Q: The target is a BPTI/Kunitz inhibitor domain-containing protein from Ancylostoma ceylanicum.

Target sequence: MMLCALFFATILHTSIGNESMGVESEFGIDRGHSNCSNATPQIMYYYDRSVGDCFPFLYEGCGGGRNAYYTELRCRRYGKPADATYCIGKEKPVGNCRGRQDFTCPEGSYCKPRFWVPGICCDKKKREEWNKEFNPACEWNNVLMIESRSDPNKLRPLLGRDCSHKFCPEGSECVKGKHLAYCCGETNPPKGMYRVR

Starting binder: MSKSLKDMTPEEIVEFLEEQDDEEDLEDLIEDLLFSVFNSGDENAQEVIDAAVETSPEDSKKFKRLKYMMEEYKND

Here is the predicted structure of the unmutated complex.
Amino acid sequence: MMLCALFFATILHTSIGNESMGVESEFGIDRGHSNCSNATPQIMYYYDRSVGDCFPFLYEGCGGGRNAYYTELRCRRYGKPADATYCIGKEKPVGNCRGRQDFTCPEGSYCKPRFWVPGICCDKKKREEWNKEFNPACEWNNVLMIESRSDPNKLRPLLGRDCSHKFCPEGSECVKGKHLAYCCGETNPPKGMYRVR
Amino acid sequence: MSKSLKDMTPEEIVEFLEEQDDEEDLEDLIEDLLFSVFNSGDENAQEVIDAAVETSPEDSKKFKRLKYMMEEYKND
């Protein structure tokens, strides 16, 4: 049915295309393997549906899954579901709000704003718990840092979902917290190893 | 707010972004904005965002972050 296919393709460009965003993230992480003649291991990013964020992993160079992106930006742009606005760490909202001029959130929560729809109320204690995970400290070395997504003059911790993903550079130690993992070492990774943009 | 982006003026976008006090909420908000503008293919929305950047305060850190993040969407 050519007319239906054309109509479907048009809707796919405007509506279904947006609804199909994040389909690849349904397939969890797959680091591939090194058993091919052109194996070139490199850091890639995947979308983690349990946390609602993108994390680096060491792709082994051969095979692998569909939930894998060359840069963090592409993971966030194409791997995230189009309507995926959650509280930090994918914590469940406790209400709705309009923003600064509408403080209807329950006590102990705050309003996280959104442009087109009402904001969501997020638990302050859960936010503090997650912020601690996003800002780790090493006992006797430095937390390895990478470039910011939003400010070329700032760095942020290199964070992963789990140490089994082998996302820390050689010579550093991967440390697992409650939800996330980080790397402890003397020097930050070389520019370009963790492609943010 | 339940308006589409093309129903917002550049001045309304500037006012909304300048009202945000939390740095992480601002980054998420900017990302949502850019996602809506560039993944939807709405050229009118892109013109409104460009105008908002042009009319924003020159020393606005919030709009400097918007410009920085937007550059990658335009190049991608």

A: All structures and binding outcomes here are computed, not measured.

Q: The first variant changes the binder's helix 2: E to N at position 24 and S to V at 36. E24 grazes target I88 and N131; S36 hydrogen-bonds to target W116. What is the expected outcome?

A: Likely improved binding, so this becomes the working design. N24 hydrogen-bonds to target N131. V36 loses its hydrogen bond but still packs against W116, whose ring may suit a nonpolar neighbor. Either substitution could be responsible.

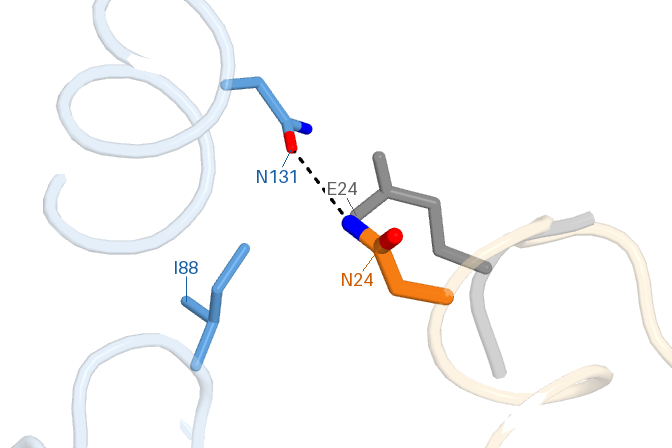
E to N at position 24 near target I88 and N131, with the old side chain gray, the new orange and target residues blue. Dashes in these pictures mark polar contacts in a single prediction; the text goes by what most predictions agree on, which may be fewer bonds.

Q: What would you expect from S to Y at position 2, M to R at 69 and Y to F at 73? Loop residue S2 has no steady contact; in helix 4, M69 touches target S150, and Y73 target L73 and R77.

A: Probably weaker binding, so the working design stays. Y2 reaches target R98, V117 and P118, and R69 hydrogen-bonds to S150, but F73 loses contact with L73 and a backbone hydrogen bond to R77. No single cause is isolated.

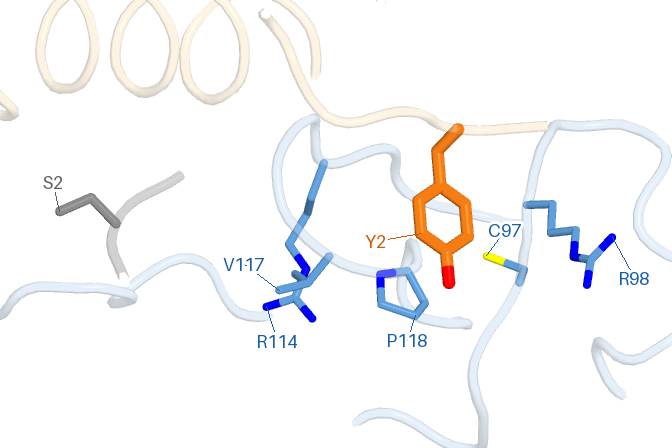
S to Y at position 2 near target R98, V117 and P118, with the old binder overlaid on the new pose.

Q: How would S to D at position 4 and F to I at 35 change things? Loop residue S4 brushes target W116; F35, in helix 2, rests on target A82.

A: Predicted binding is about the same, and neither is kept. D4 remains peripheral and I35 packs against target R77 instead, suggesting position 35 needs no ring.

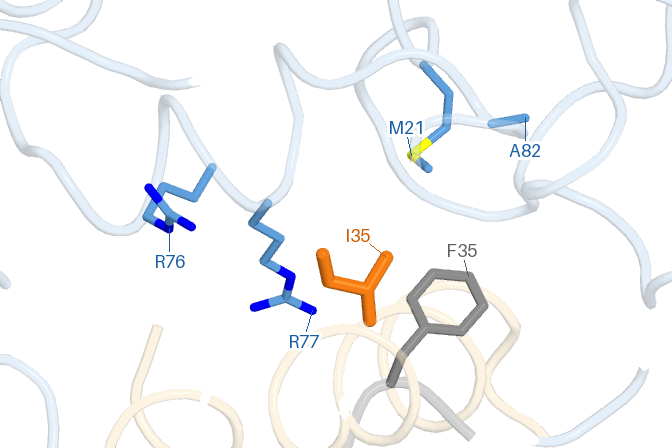
F to I at position 35 near target R77 and A82.

Q: Should I prioritize S to Y at position 2, E to S at 19, E to D at 31 and F to T at 35? S2 is free, and F35 touches target A82. E19, in helix 1, salt-bridges target R100; E31, in helix 2, target R76 and K80.

A: Yes, predicted binding rises, and all four carry forward. D31 bridges target R76 and R149, and the binder's D28 also reaches R76, so the shorter acid may fit this basic patch better. Y2, S19 and T35 make little contact, leaving their contribution unclear.

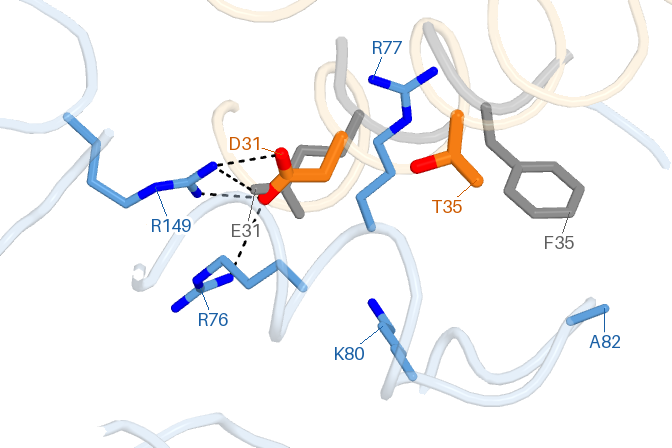
E to D at position 31 and F to T at 35 near target R76, R77, K80, A82 and R149.

Q: Do D to N at position 32, E to Q at 72 and Y to F at 73 strengthen binding? D32, in helix 2, salt-bridges target K80; E72, in helix 4, target R197. Y73 touches target L73 and R77.

A: No, modelled binding stays about level, and none is kept. N32 hydrogen-bonds to target K80 and T85, Q72 to the R149 backbone, and F73 retains its packing. Hydrogen bonds may compensate for the lost salt bridges.

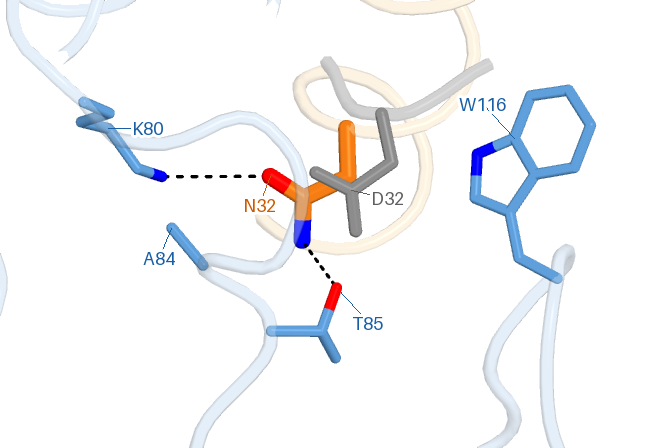
D to N at position 32 near target K80 and T85.

Q: Is binding lost with L to S at position 29, R to M at 65 and E to Q at 72? L29, in helix 2, touches target F115; R65, in helix 4, hydrogen-bonds to target S150; E72 pairs with target R197.

A: No, a gain is predicted, and all three join the working design. S29 makes only glancing contact, M65 packs against S150 and Q72 again bonds to the R149 backbone. The binder's E12 gains target R100 and F115. Removing R65's charge may help near this basic surface, though that is not isolated.

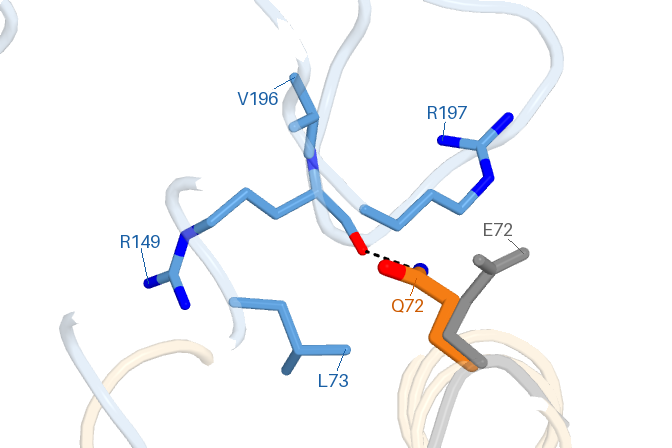
E to Q at position 72 near target R149 and R197.

Q: What is the outlook for D to E at position 22, N to W at 24 and L to F at 33? Loop residue D22 and N24 both hydrogen-bond to target N131; L33, in helix 2, touches target F115 and W116.

A: Binding is likely impaired, so these are dropped. E22 has no steady contact, W24 moves onto target I88, and F33 keeps the same partners. Losing both bonds to N131 is a plausible cost.

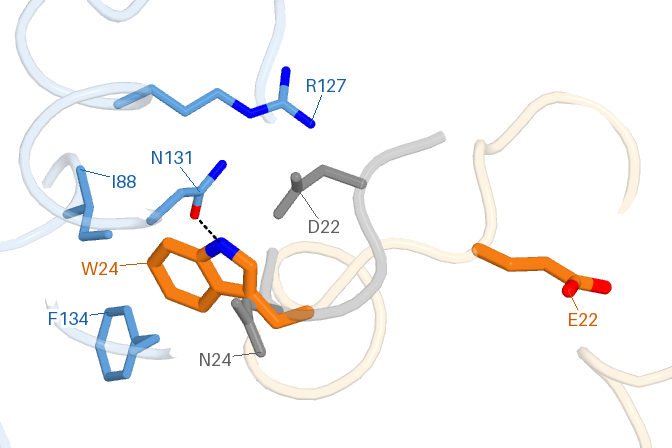
N to W at position 24 and D to E at 22 near target I88, R127 and N131.

Q: What about L to F at position 17, N to E at 24 and D to F at 25? L17, in helix 1, is free and N24 bonds to target N131. D25, in helix 2, bonds to target Y110 and salt-bridges K112 and R127.

A: Expect weaker binding; the working design stands. F17 reaches target F115 and E24 pairs with R127, but the N131 bond goes. F25 merely packs against the aspartate's former partners, probably a poor replacement for its polar bonds.

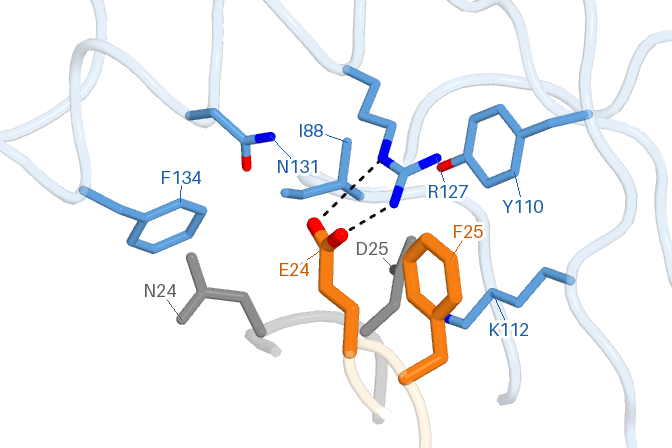
D to F at position 25 and N to E at 24 near target Y110, K112, R127 and N131.

Q: How would D to R at position 22, D to Y at 31 and Y to W at 73 affect the interaction? D22 touches target R127, D31 bridges target R76 and R149, and Y73 touches target L73 and R77.

A: They are predicted to weaken it greatly, and are discarded. R22 puts a positive charge beside R127, Y31 keeps packing but no salt bridges, and W73 keeps the same partners. Repulsion and lost charge pairing probably combine.

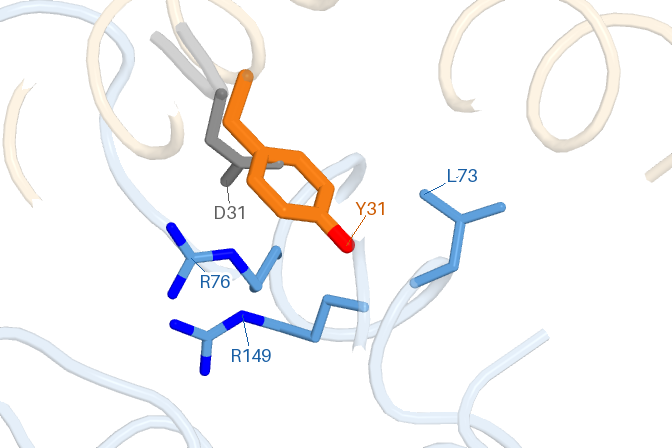
D to Y at position 31 near target R76 and R149.

Q: Are E to D at position 27, F to Q at 38 and D to E at 76 worth prioritizing? In helix 2, E27 bonds to target R149 and S150, and F38 grazes target R77. The terminal D76 salt-bridges target R74 and R77.

A: No, predicted binding falls sharply, so none stays. D27 keeps its R149 salt bridge but loses S150, E76 loses R77, and Q38 remains marginal. Both acids keep their charge, so side-chain length may matter.

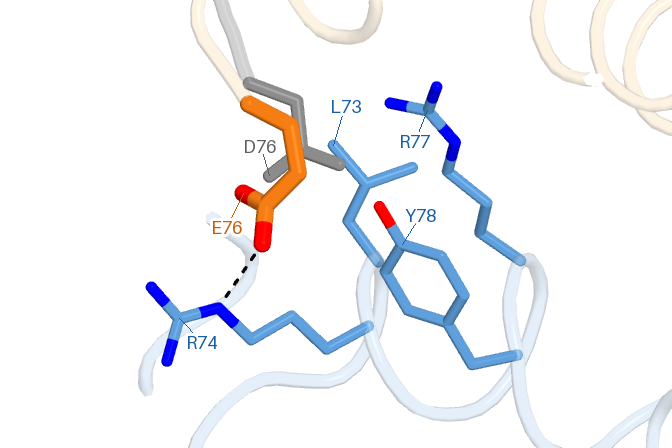
D to E at position 76 near target R74 and R77.

Q: Does binding strengthen with D to L at position 22, E to D at 27 and D to E at 32? D22 bonds to target N131, E27 to target R149 and S150, and D32 to target K80 and T85.

A: No, computed binding weakens, and these are set aside. L22 packs against target Y110 and R127, D27 again misses S150, and E32 only touches A82. Each gives up a hydrogen bond, which may explain the decline.

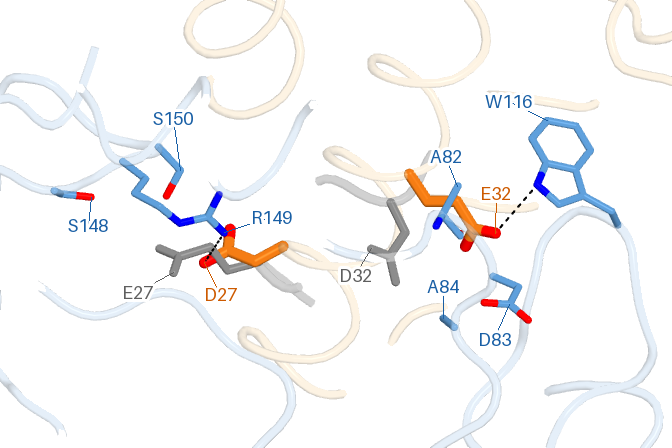
D to E at position 32 and E to D at 27 near target A82, R149 and S150.

Q: Is binding lost with E to D at position 23, D to Q at 31 and K to Y at 61? E23, in helix 2, salt-bridges target K154, and K61, in helix 4, lies near that same lysine. D31 bridges target R76 and R149.

A: No, it is predicted to hold about steady, leaving the working design unchanged. D23 and Y61 make no steady contact, while Q31 hydrogen-bonds to R76. That bond and relief of the lysine repulsion may offset the missing salt bridges.

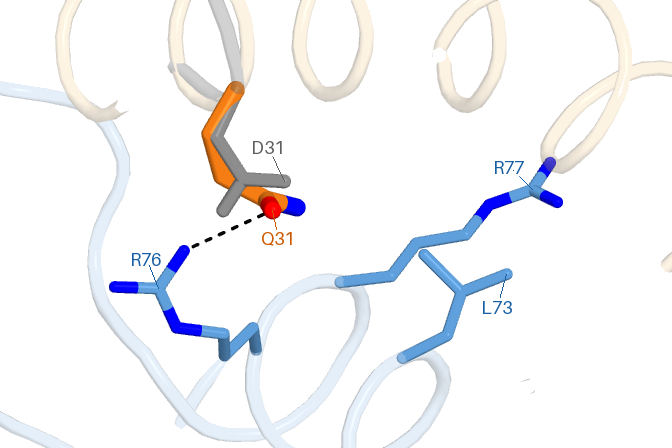
D to Q at position 31 near target R76, with the old binder overlaid on the new pose.

Q: What is predicted for K to V at position 3, D to N at 32 and M to R at 69? Loop residue K3 skims target W116, D32 bonds to target K80 and T85, and M69 touches target S150.

A: Likely improved binding, and all three are adopted. V3 packs against target F115 and bonds to it backbone to backbone, while the binder's M1 does likewise with the backbones of target R98 and R114. N32 bonds to the A82 backbone; R69 packs against L73 and R149 despite nearby positive charge. Since N32 and R69 appeared earlier without gains, the anchored N-terminus is the likeliest explanation, though unproven.

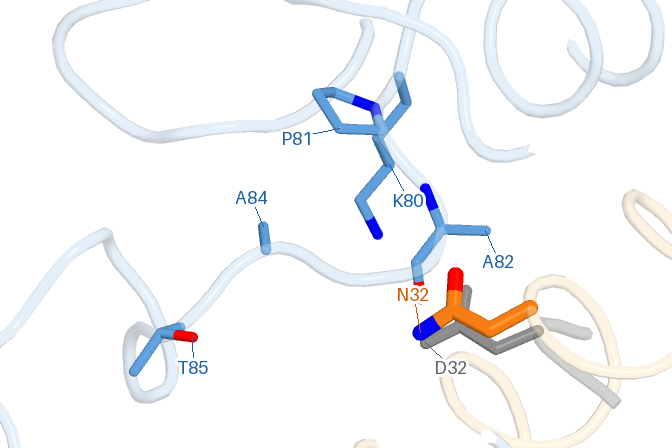
D to N at position 32 near target K80, A82 and T85.

Q: What would you expect from V to P at position 3, L to F at 33 and R to I at 69? V3 bonds to target F115, L33 touches target F115 and W116, and R69 touches target L73 and R149.

A: Probably weaker binding, so none is kept. P3 loses contact and M1 loses backbone bonds; F33 keeps its partners, and I69 shifts to target S150. Proline lacks a backbone NH and restricts the chain, which may undo the N-terminal pairing.

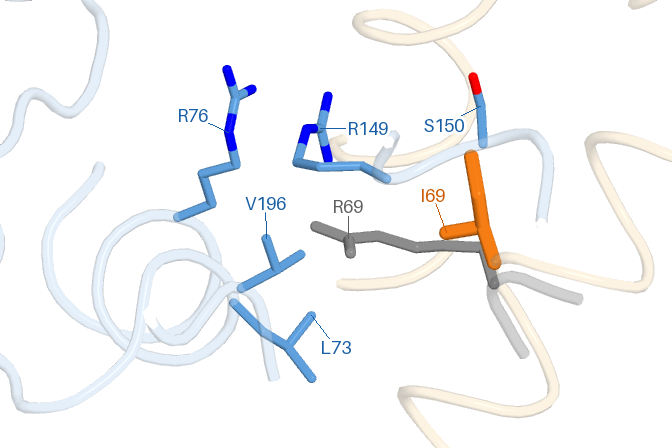
R to I at position 69 near target L73, R149 and S150.

Q: How would Q to D at position 20 and S to N at 29 change the interaction? Loop residue Q20 packs against target P113, which S29 only grazes.

A: They are predicted to weaken it, and are not adopted. D20 salt-bridges target K124 and R127, and N29 hydrogen-bonds to K112, but M1 loses its backbone bonds to R98 and R114. The local gains may come with a shift that loosens the N-terminus.

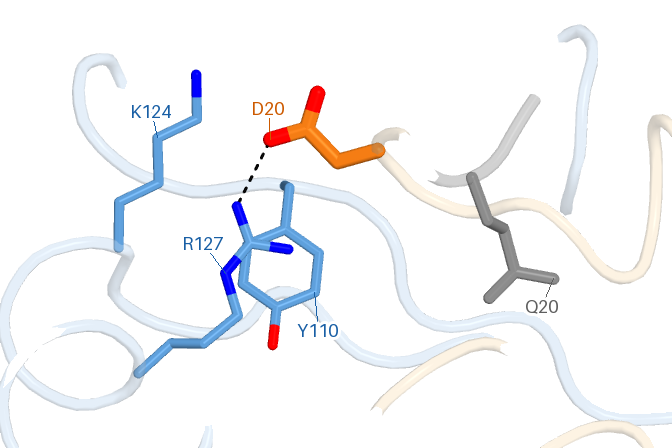
Q to D at position 20 near target Y110, K124 and R127, with the old binder overlaid on the new pose.

Q: Which design is best overall?

A: The working design that gained V3, N32 and R69, predicted to bind far better than the start, with a confidently modelled interface.

Final binder: MYVSLKDMTPEEIVEFLESQDDENDLEDSIDNLLTVVFNSGDENAQEVIDAAVETSPEDSKKFKMLKYRMEQYKND

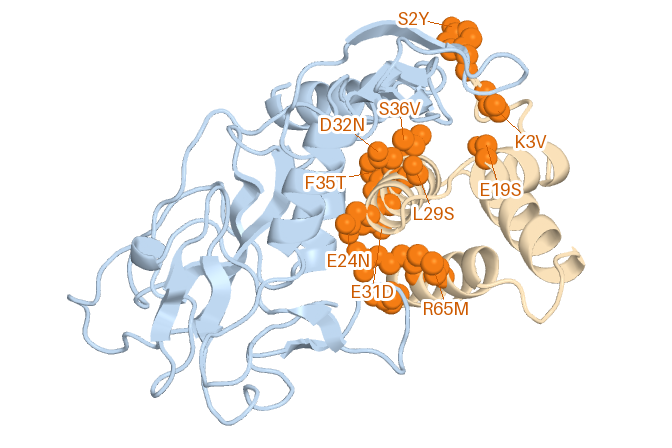
The final complex, with the target pale blue, the binder pale orange and side chains that differ from the start as orange spheres.

Q: What does this target want from a binder?

A: The predictions favor nonpolar side chains around target F115 and W116, supplied by binder V3, L5, M8, I13, F16, L33, V36 and V37, with binder residues 1 to 3 pairing with the target's backbone.

They favor well-placed acids against the basic surface: binder E12 and E15 at target R100, E27 at R149, D28 at K80 and K112, and D76 at R74 and R77. Position 31 suits an acid or amide facing target R76. Short polar residues at 22, 24 and 25 serve target N131 and Y110, while binder Y68 and Y73 pack against the target's 149–152 loop and L73–R77 region. Amides suffice at 32 and 72.

Although no substitution is tested alone, the predictions argue against proline at 3, replacing D22, aromatics at 24, 25 or 31, phenylalanine at 33, and changing the acid's length at 27 or 76. An extra salt bridge does not guarantee better predicted binding.